The starting design is a nanobody (VHH) modelled against a HEPN domain-containing protein from Methanobrevibacter. Structures and binding outcomes alike are computed from modelled interfaces, not measured.

Target: MFTKLIYENKEDLIPDSCDDRCINSTIINRSYYSAYSYSSLWLNNKYNFKVKKSWDFINDNEQYKSEHRQVIDELKYKKQFTCSNKLMECKRIRNIADYEMFHDITDKDVENCFKNMEYIIKKLKLEL

Starting nanobody: QVQLVESGGGLVQAGGSLRLSCTASGRTSIFRYRAWFRQAPGKEREFLATVNWDDGSTYYMDSVKGRFTISRDKGKNTVYLQMDSLKPEDTAVYYCTASPFYDLLLAYWGQGTQVTVSS

Co-folded model of the target and the binder:
Amino acid sequence: MFTKLIYENKEDLIPDSCDDRCINSTIINRSYYSAYSYSSLWLNNKYNFKVKKSWDFINDNEQYKSEHRQVIDELKYKKQFTCSNKLMECKRIRNIADYEMFHDITDKDVENCFKNMEYIIKKLKLEL
Amino acid sequence: QVQLVESGGGLVQAGGSLRLSCTASGRTSIFRYRAWFRQAPGKEREFLATVNWDDGSTYYMDSVKGRFTISRDKGKNTVYLQMDSLKPEDTAVYYCTASPFYDLLLAYWGQGTQVTVSS
């Protein structure tokens, strides 16, 4: 389904100005957001889970949690401990890529995030 | 860093066959998709076929289905395009790609190999 649409809309994809760190950060970000979005979809479809917005925490007089942390924690509550840990690891690496420009992003970091994404998508898909 | 080198292009008469090769080197472990494109003079780049590196599943555009076959040799880190029943309209520069994702956003491209089909 996606293959036909994407390949039929052929575009040059690596801009000349994107260096190796830019490429690695993009792979990490795509990997993380794919894993996060899929996990959120899986939790919604199976358990009707929806992330809580910041103003809902105030209205309910509760300690604030980010939407990404809510998904990670909910995976844990649903006994998906490995997926929860892998998603959290990808989130940490994505934060380094986005906010700590002086820290190296290694080839191993990229591979780990990508493989964590693949694990999560395969594991949660099998349970649907 | 991924480098892709195409080979096997050349001149062939209509009705003939060619086999293109594309060997990848560098950091290839996460590049799950290999694909072939072509570009004829004055035309936009055209997607032809793709193979999933891990499970070997394939997808072909209708324009080449039945005539072209994509395959892979994981040991040689090489993807192939077998082109049969070639027509003059198949004349183009043929490119291979490697991408970690199903789309082309982060695809590496080879420099291309010329295929010329004479009538």

Numbering is sequential along each chain, with no antibody scheme. Residues belong to the binder unless marked as the target's.

The nanobody sits on a largely helical surface. CDR1 reaches target Asn24, Asp107, Phe114 and Glu118, while CDR3 lies across target Ile27, Arg30 and Phe114 and extends to the target's N-terminal helix.

## Design 1

Q: In CDR1, Arg27 hydrogen-bonds to target Asn24 and forms a salt bridge with target Asp107. Is the Arg27 to Lys variant predicted to be the better binder?

A: No, it is predicted to be worse, and no reliable pose emerges. Lysine keeps the positive charge, so charge alone seems insufficient here.

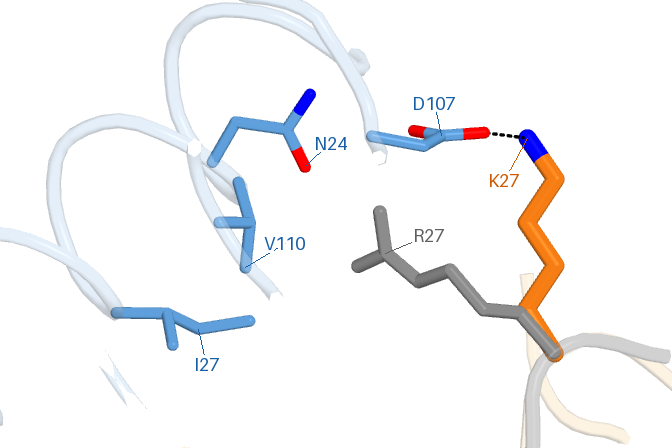
Arg27 to Lys near target Asn24 and Asp107, with the old side chain gray, the new one orange and target residues blue. Only one of the repeated predictions is pictured each time, with dashes for its possible hydrogen bonds; the text follows the consensus of the predictions, so the two can differ.

## Design 2

Q: Arg32 in CDR1 rests on target Phe114 and pairs with target Glu118. Would Arg32 to Asn make a stronger or weaker candidate?

A: Weaker, by prediction, with an uncertain placement. Short, neutral asparagine cannot form the salt bridge, which probably accounts for the loss.

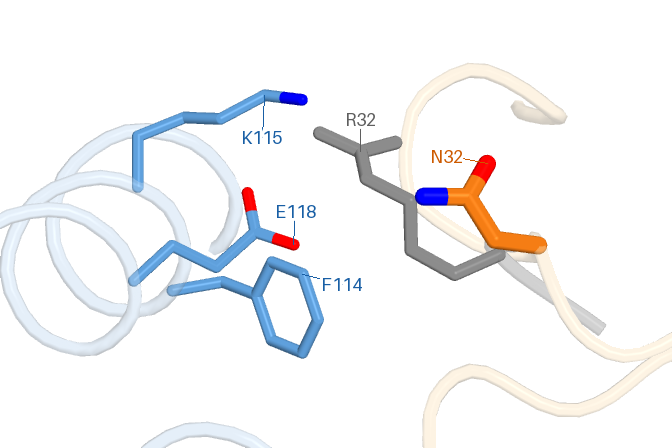
Arg32 to Asn beside target Phe114 and Glu118.

## Design 3

Q: In CDR3, Tyr102 touches target Thr3 and makes a backbone hydrogen bond with target Tyr7. Asp103 touches target Ile6 and pairs with target Arg30. What do Tyr102 to Asn and Asp103 to Ser do to the interaction?

A: Nothing notable; predicted binding holds, and the start remains the running best. Asn102 hydrogen-bonds to target Thr3, which framework Phe47 now touches too. Ser103 stays on target Ile6 without the salt bridge. The new contacts may offset that loss.

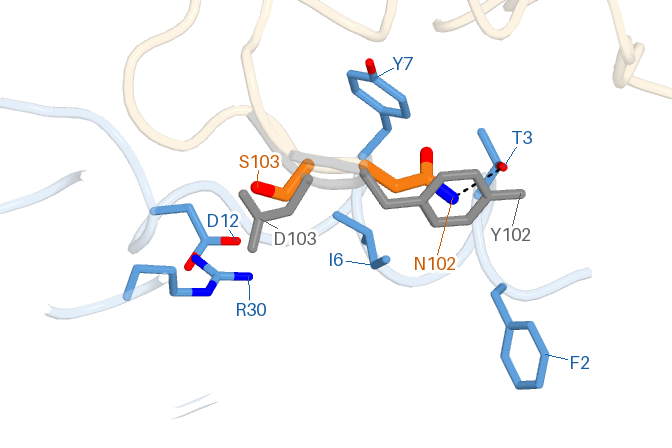
Tyr102 to Asn and Asp103 to Ser among target Thr3, Ile6, Tyr7 and Arg30.

## Design 4

Q: Tyr59 in CDR2 lies against target Lys4, and Phe101 in CDR3 nestles among target Ile27, Arg30, Phe114 and Met117. Do Tyr59 to Leu and Phe101 to Gln tend to improve or spoil binding?

A: They are predicted to spoil it, leaving no dependable pose. Polar glutamine seems a poor match for that mostly hydrophobic patch, though either edit could be responsible.

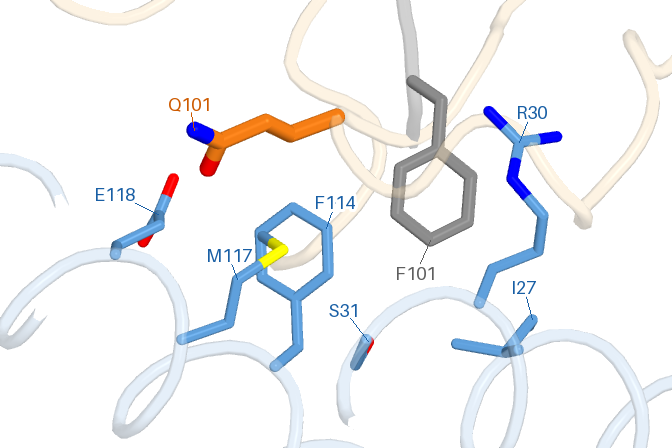
Phe101 to Gln, laid onto the earlier design's pose, with target Ile27, Arg30, Phe114 and Met117.

## Design 5

Q: Ala35 in CDR1 has no steady target contact, while Tyr59 touches target Lys4. Do Ala35 to Trp and Tyr59 to Gly make a weaker binder?

A: Yes, weaker in the model, which cannot place it reliably. Tryptophan may crowd the nanobody's own fold, and glycine has no side chain to meet target Lys4. The two effects cannot be separated.

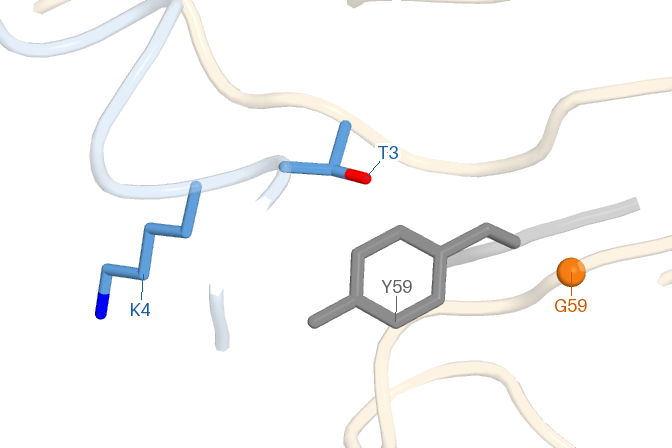
Tyr59 to Gly near target Thr3 and Lys4.

## Design 6

Q: Ile30 in CDR1 packs against target Ile27, Glu111 and Phe114, and Leu106 in CDR3 against target Thr26 and Ile27. Is the variant with Ile30 to Ala and Leu106 to Ile predicted to bind better?

A: No, it is predicted to bind worse, and its pose is in doubt. Alanine probably leaves a gap where isoleucine sat, although the altered branching at 106 may also matter.

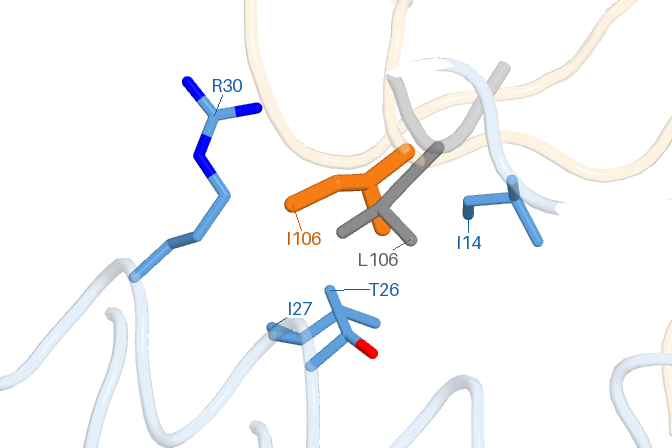
Leu106 to Ile beside target Thr26, Ile27 and Arg30.

## Design 7

Q: Arg32 meets target Phe114 and Glu118, and Leu105 in CDR3 leans on target Arg30. Would Arg32 to Asn with Leu105 to Trp be a stronger or weaker candidate?

A: Weaker, the prediction suggests, with no convincing pose. Asn32 was already unfavorable alone, so this shows only that tryptophan does not rescue it.

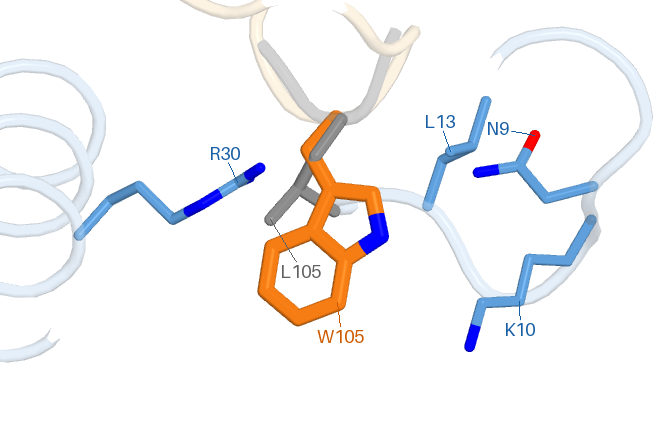
Leu105 to Trp with target Lys10, Leu13 and Arg30.

## Design 8

Q: Arg27 engages target Asn24 and Asp107, while Leu106 rests on target Thr26 and Ile27. What do Arg27 to Ser and Leu106 to Phe do to the interaction?

A: They are predicted to tighten it, and both carry forward in the new running best. Ser27 hydrogen-bonds to target Asp107, while Phe106 only grazes target Ile14. Gln1 gains contacts with target Asp20 and Asp107, and Asp54 no longer sits near the like charge of target Glu118. Ile30 leaves target Ile27, and Leu105 leaves target Arg30. Small serine may make room for Gln1, but neither edit can be credited alone.

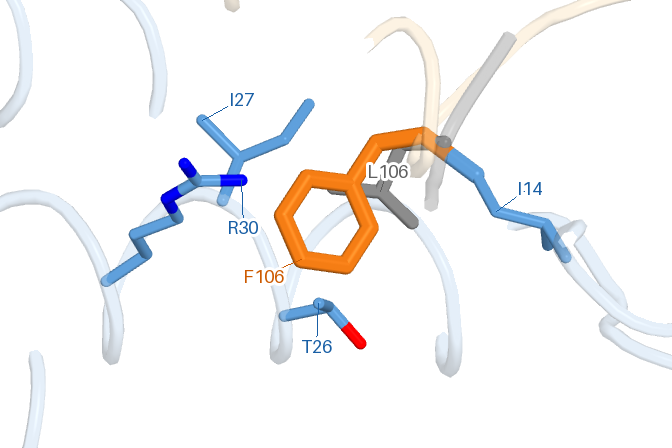
Leu106 to Phe with target Ile14, Thr26 and Ile27.

## Design 9

Q: Phe106 makes only glancing contact with target Ile14. Does Phe106 to Gly tend to improve or spoil binding?

A: It improves predicted binding greatly, and Gly106 joins the running best. Glycine itself just brushes target Ile23, Thr26 and Ile27, but its neighbors gain. Leu105 moves from target Ile14 back to target Arg30, Leu104 packs against target Tyr7, and Asp103 makes a backbone hydrogen bond with target Lys10. Less bulk and a freer backbone probably let CDR3 settle.

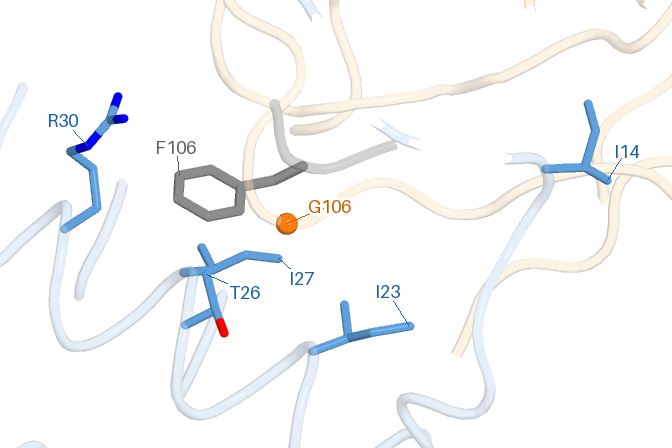
Phe106 to Gly near target Ile14, Ile23, Thr26 and Ile27.

## Design 10

Q: Ile30 now touches target Glu111, Phe114 and Lys115, and Tyr108 in CDR3 touches target Ile23. Do Ile30 to Val and Tyr108 to Met make a weaker binder?

A: Yes, much weaker by prediction. Met108 keeps its partner, but Val30 no longer reaches target Lys115. The pose shifts: Arg32 meets target Phe114, while Ser27 loses target Asp107 and Asp103 loses target Lys10. Isoleucine's full length may help seat CDR1, though the edit at 108 could share the blame.

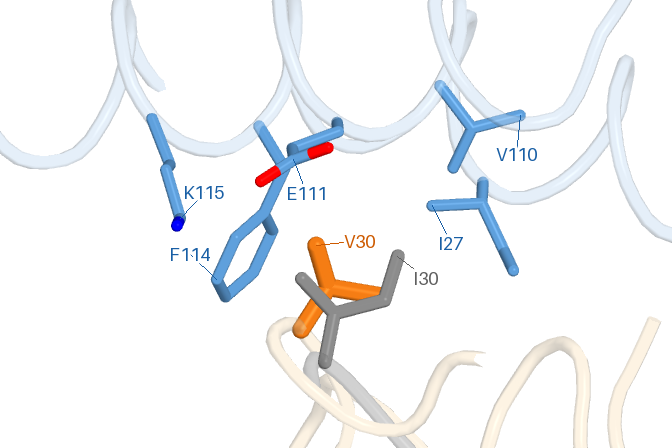
Ile30 to Val with target Glu111, Phe114 and Lys115.

## Design 11

Q: Trp53 in CDR2 has no consistent target contact, and Leu105 lies on target Thr26 and Arg30. Is the variant with Trp53 to Ala and Leu105 to Ile predicted to bind better?

A: Yes, it is predicted to bind better, and both edits enter the running best. Ala53 also has no steady contact, Ile105 keeps the same partners, and Asp103 loses its backbone hydrogen bond with target Lys10. These contacts do not explain the gain.

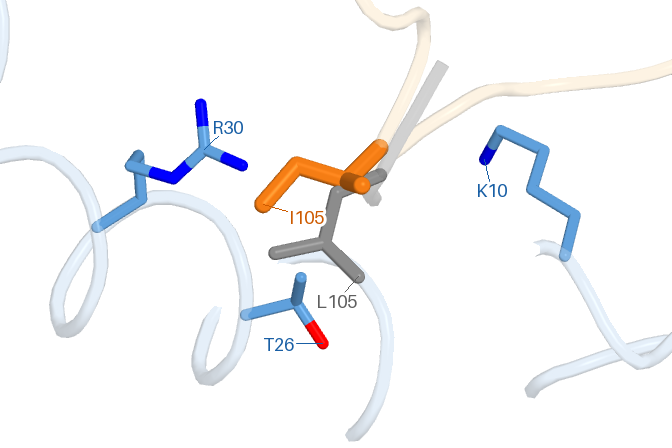
Leu105 to Ile beside target Thr26 and Arg30.

## Design 12

Q: Asp103 touches target Ile6 and pairs with target Arg30, while Ile105 rests on target Thr26 and Arg30. Would Asp103 to His with Ile105 to Leu be a stronger or weaker candidate?

A: Far weaker, as modelled. His103 keeps target Ile6 but has no salt bridge, and the pose shifts, carrying Leu105 to target Thr3 and Tyr7. New framework salt bridges, Glu44 with target Lys10 and Arg45 with target Asp16, do not compensate. Leucine served at 105 earlier, so histidine is the likelier cause.

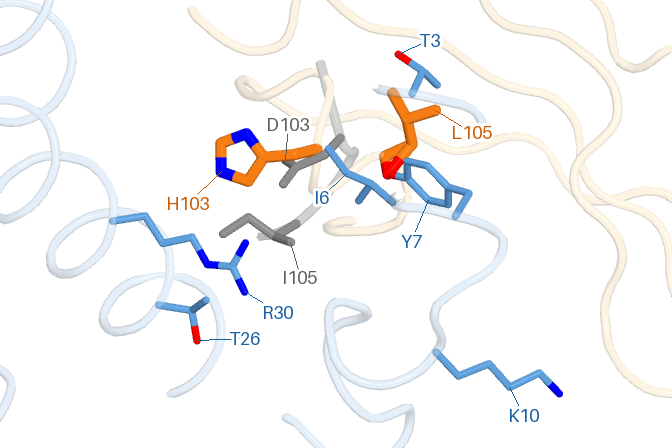
Asp103 to His and Ile105 to Leu with target Thr3, Ile6, Tyr7 and Arg30.

## Design 13

Q: Asp103 contacts target Ile6 and Arg30, and Leu104 contacts target Tyr7. What do Asp103 to His and Leu104 to Pro do to the interaction?

A: They are predicted to loosen it greatly. Pro104 stays on target Tyr7, but His103 merely skims target Tyr7 and Asp12. Phe101 loses target Met117 and Tyr102 loses target Phe2, although Arg45 pairs with target Asp16. Histidine may fit poorly beside target Arg30, and proline may constrain the loop.

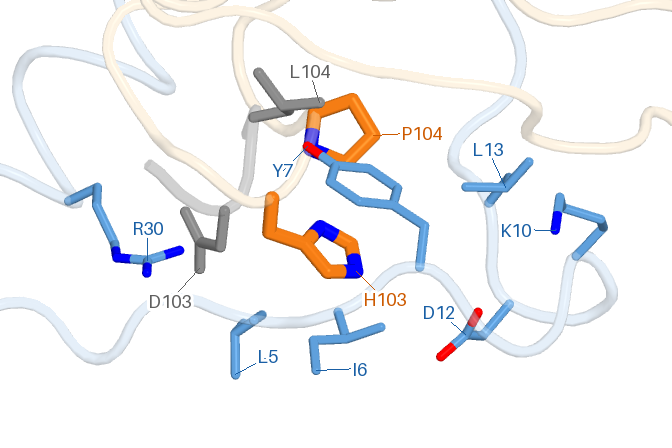
Asp103 to His and Leu104 to Pro near target Ile6, Tyr7, Asp12 and Arg30.

## Design 14

Q: Ser27 hydrogen-bonds to target Asp107, while Tyr102 touches target Phe2 and hydrogen-bonds to target Thr3. Do Ser27 to Leu and Tyr102 to Phe tend to improve or spoil binding?

A: They are predicted to do neither, so the running best stands. Leu27 makes no lasting contact, and Gln1 lets go of target Asp20 and Asp107. Phe102 packs against target Thr3 and Tyr7, and Arg45 reaches target Ile14. That packing may balance the lost hydrogen bonds.

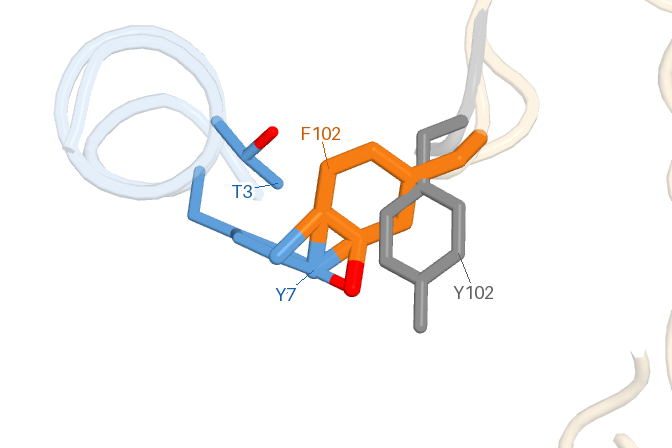
Tyr102 to Phe beside target Thr3 and Tyr7, with the old binder laid onto the new pose.

## Design 15

Q: Arg32 forms a salt bridge with target Glu118, and Asp103 forms one with target Arg30 while touching target Ile6. Do Arg32 to Tyr and Asp103 to Ile make a weaker binder?

A: Yes, far weaker by prediction. Tyr32 lies on target Phe114 and hydrogen-bonds to target Glu118, while Ile103 packs against target Ile6 and Arg30. The pose shifts, Ile105 loses target Arg30, and Glu44 and Arg45 again pair with target Lys10 and Asp16. Neutral contacts apparently cannot replace both original salt bridges at once.

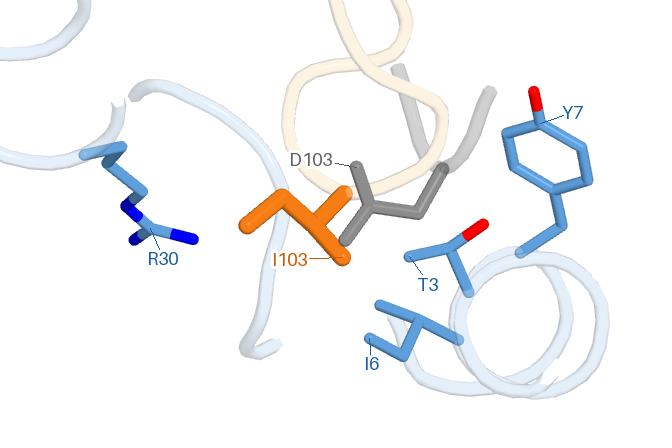
Asp103 to Ile near target Ile6 and Arg30.

## What the predictions favor

The best overall is design 11, carrying Arg27 to Ser, Trp53 to Ala, Leu105 to Ile and Leu106 to Gly. It is predicted to bind far better than the start, with a confidently modelled interface.

Final nanobody: QVQLVESGGGLVQAGGSLRLSCTASGSTSIFRYRAWFRQAPGKEREFLATVNADDGSTYYMDSVKGRFTISRDKGKNTVYLQMDSLKPEDTAVYYCTASPFYDLIGAYWGQGTQVTVSS

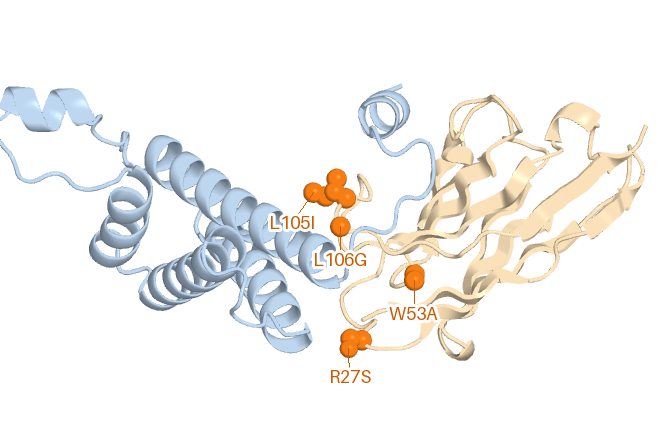
The whole final complex, with the target pale blue, the binder pale orange and side chains that differ from the start as orange spheres.

The predictions favor a hydrophobic center: Phe101 among target Ile27, Phe114 and Met117, with Ile30 also on target Phe114, and an aliphatic residue at 105 against target Thr26 and Arg30. Designs with a polar residue at 101 or a shorter one at 30 fare worse, though each carries a second edit.

Around that center, they favor arginine at 32 for target Glu118 and aspartate at 103 for target Arg30. Serine at 103 is tolerated alongside Asn102 in the starting design, but every design with bulkier histidine or isoleucine there fares far worse.

Glycine at 106 gives the clearest single gain over phenylalanine, apparently by letting its neighbors pack. Positions 27 and 102 look more forgiving, with serine facing target Asp107 and tyrosine facing target Thr3 in the best design. The edits to avoid on their own evidence are lysine at 27 and asparagine at 32.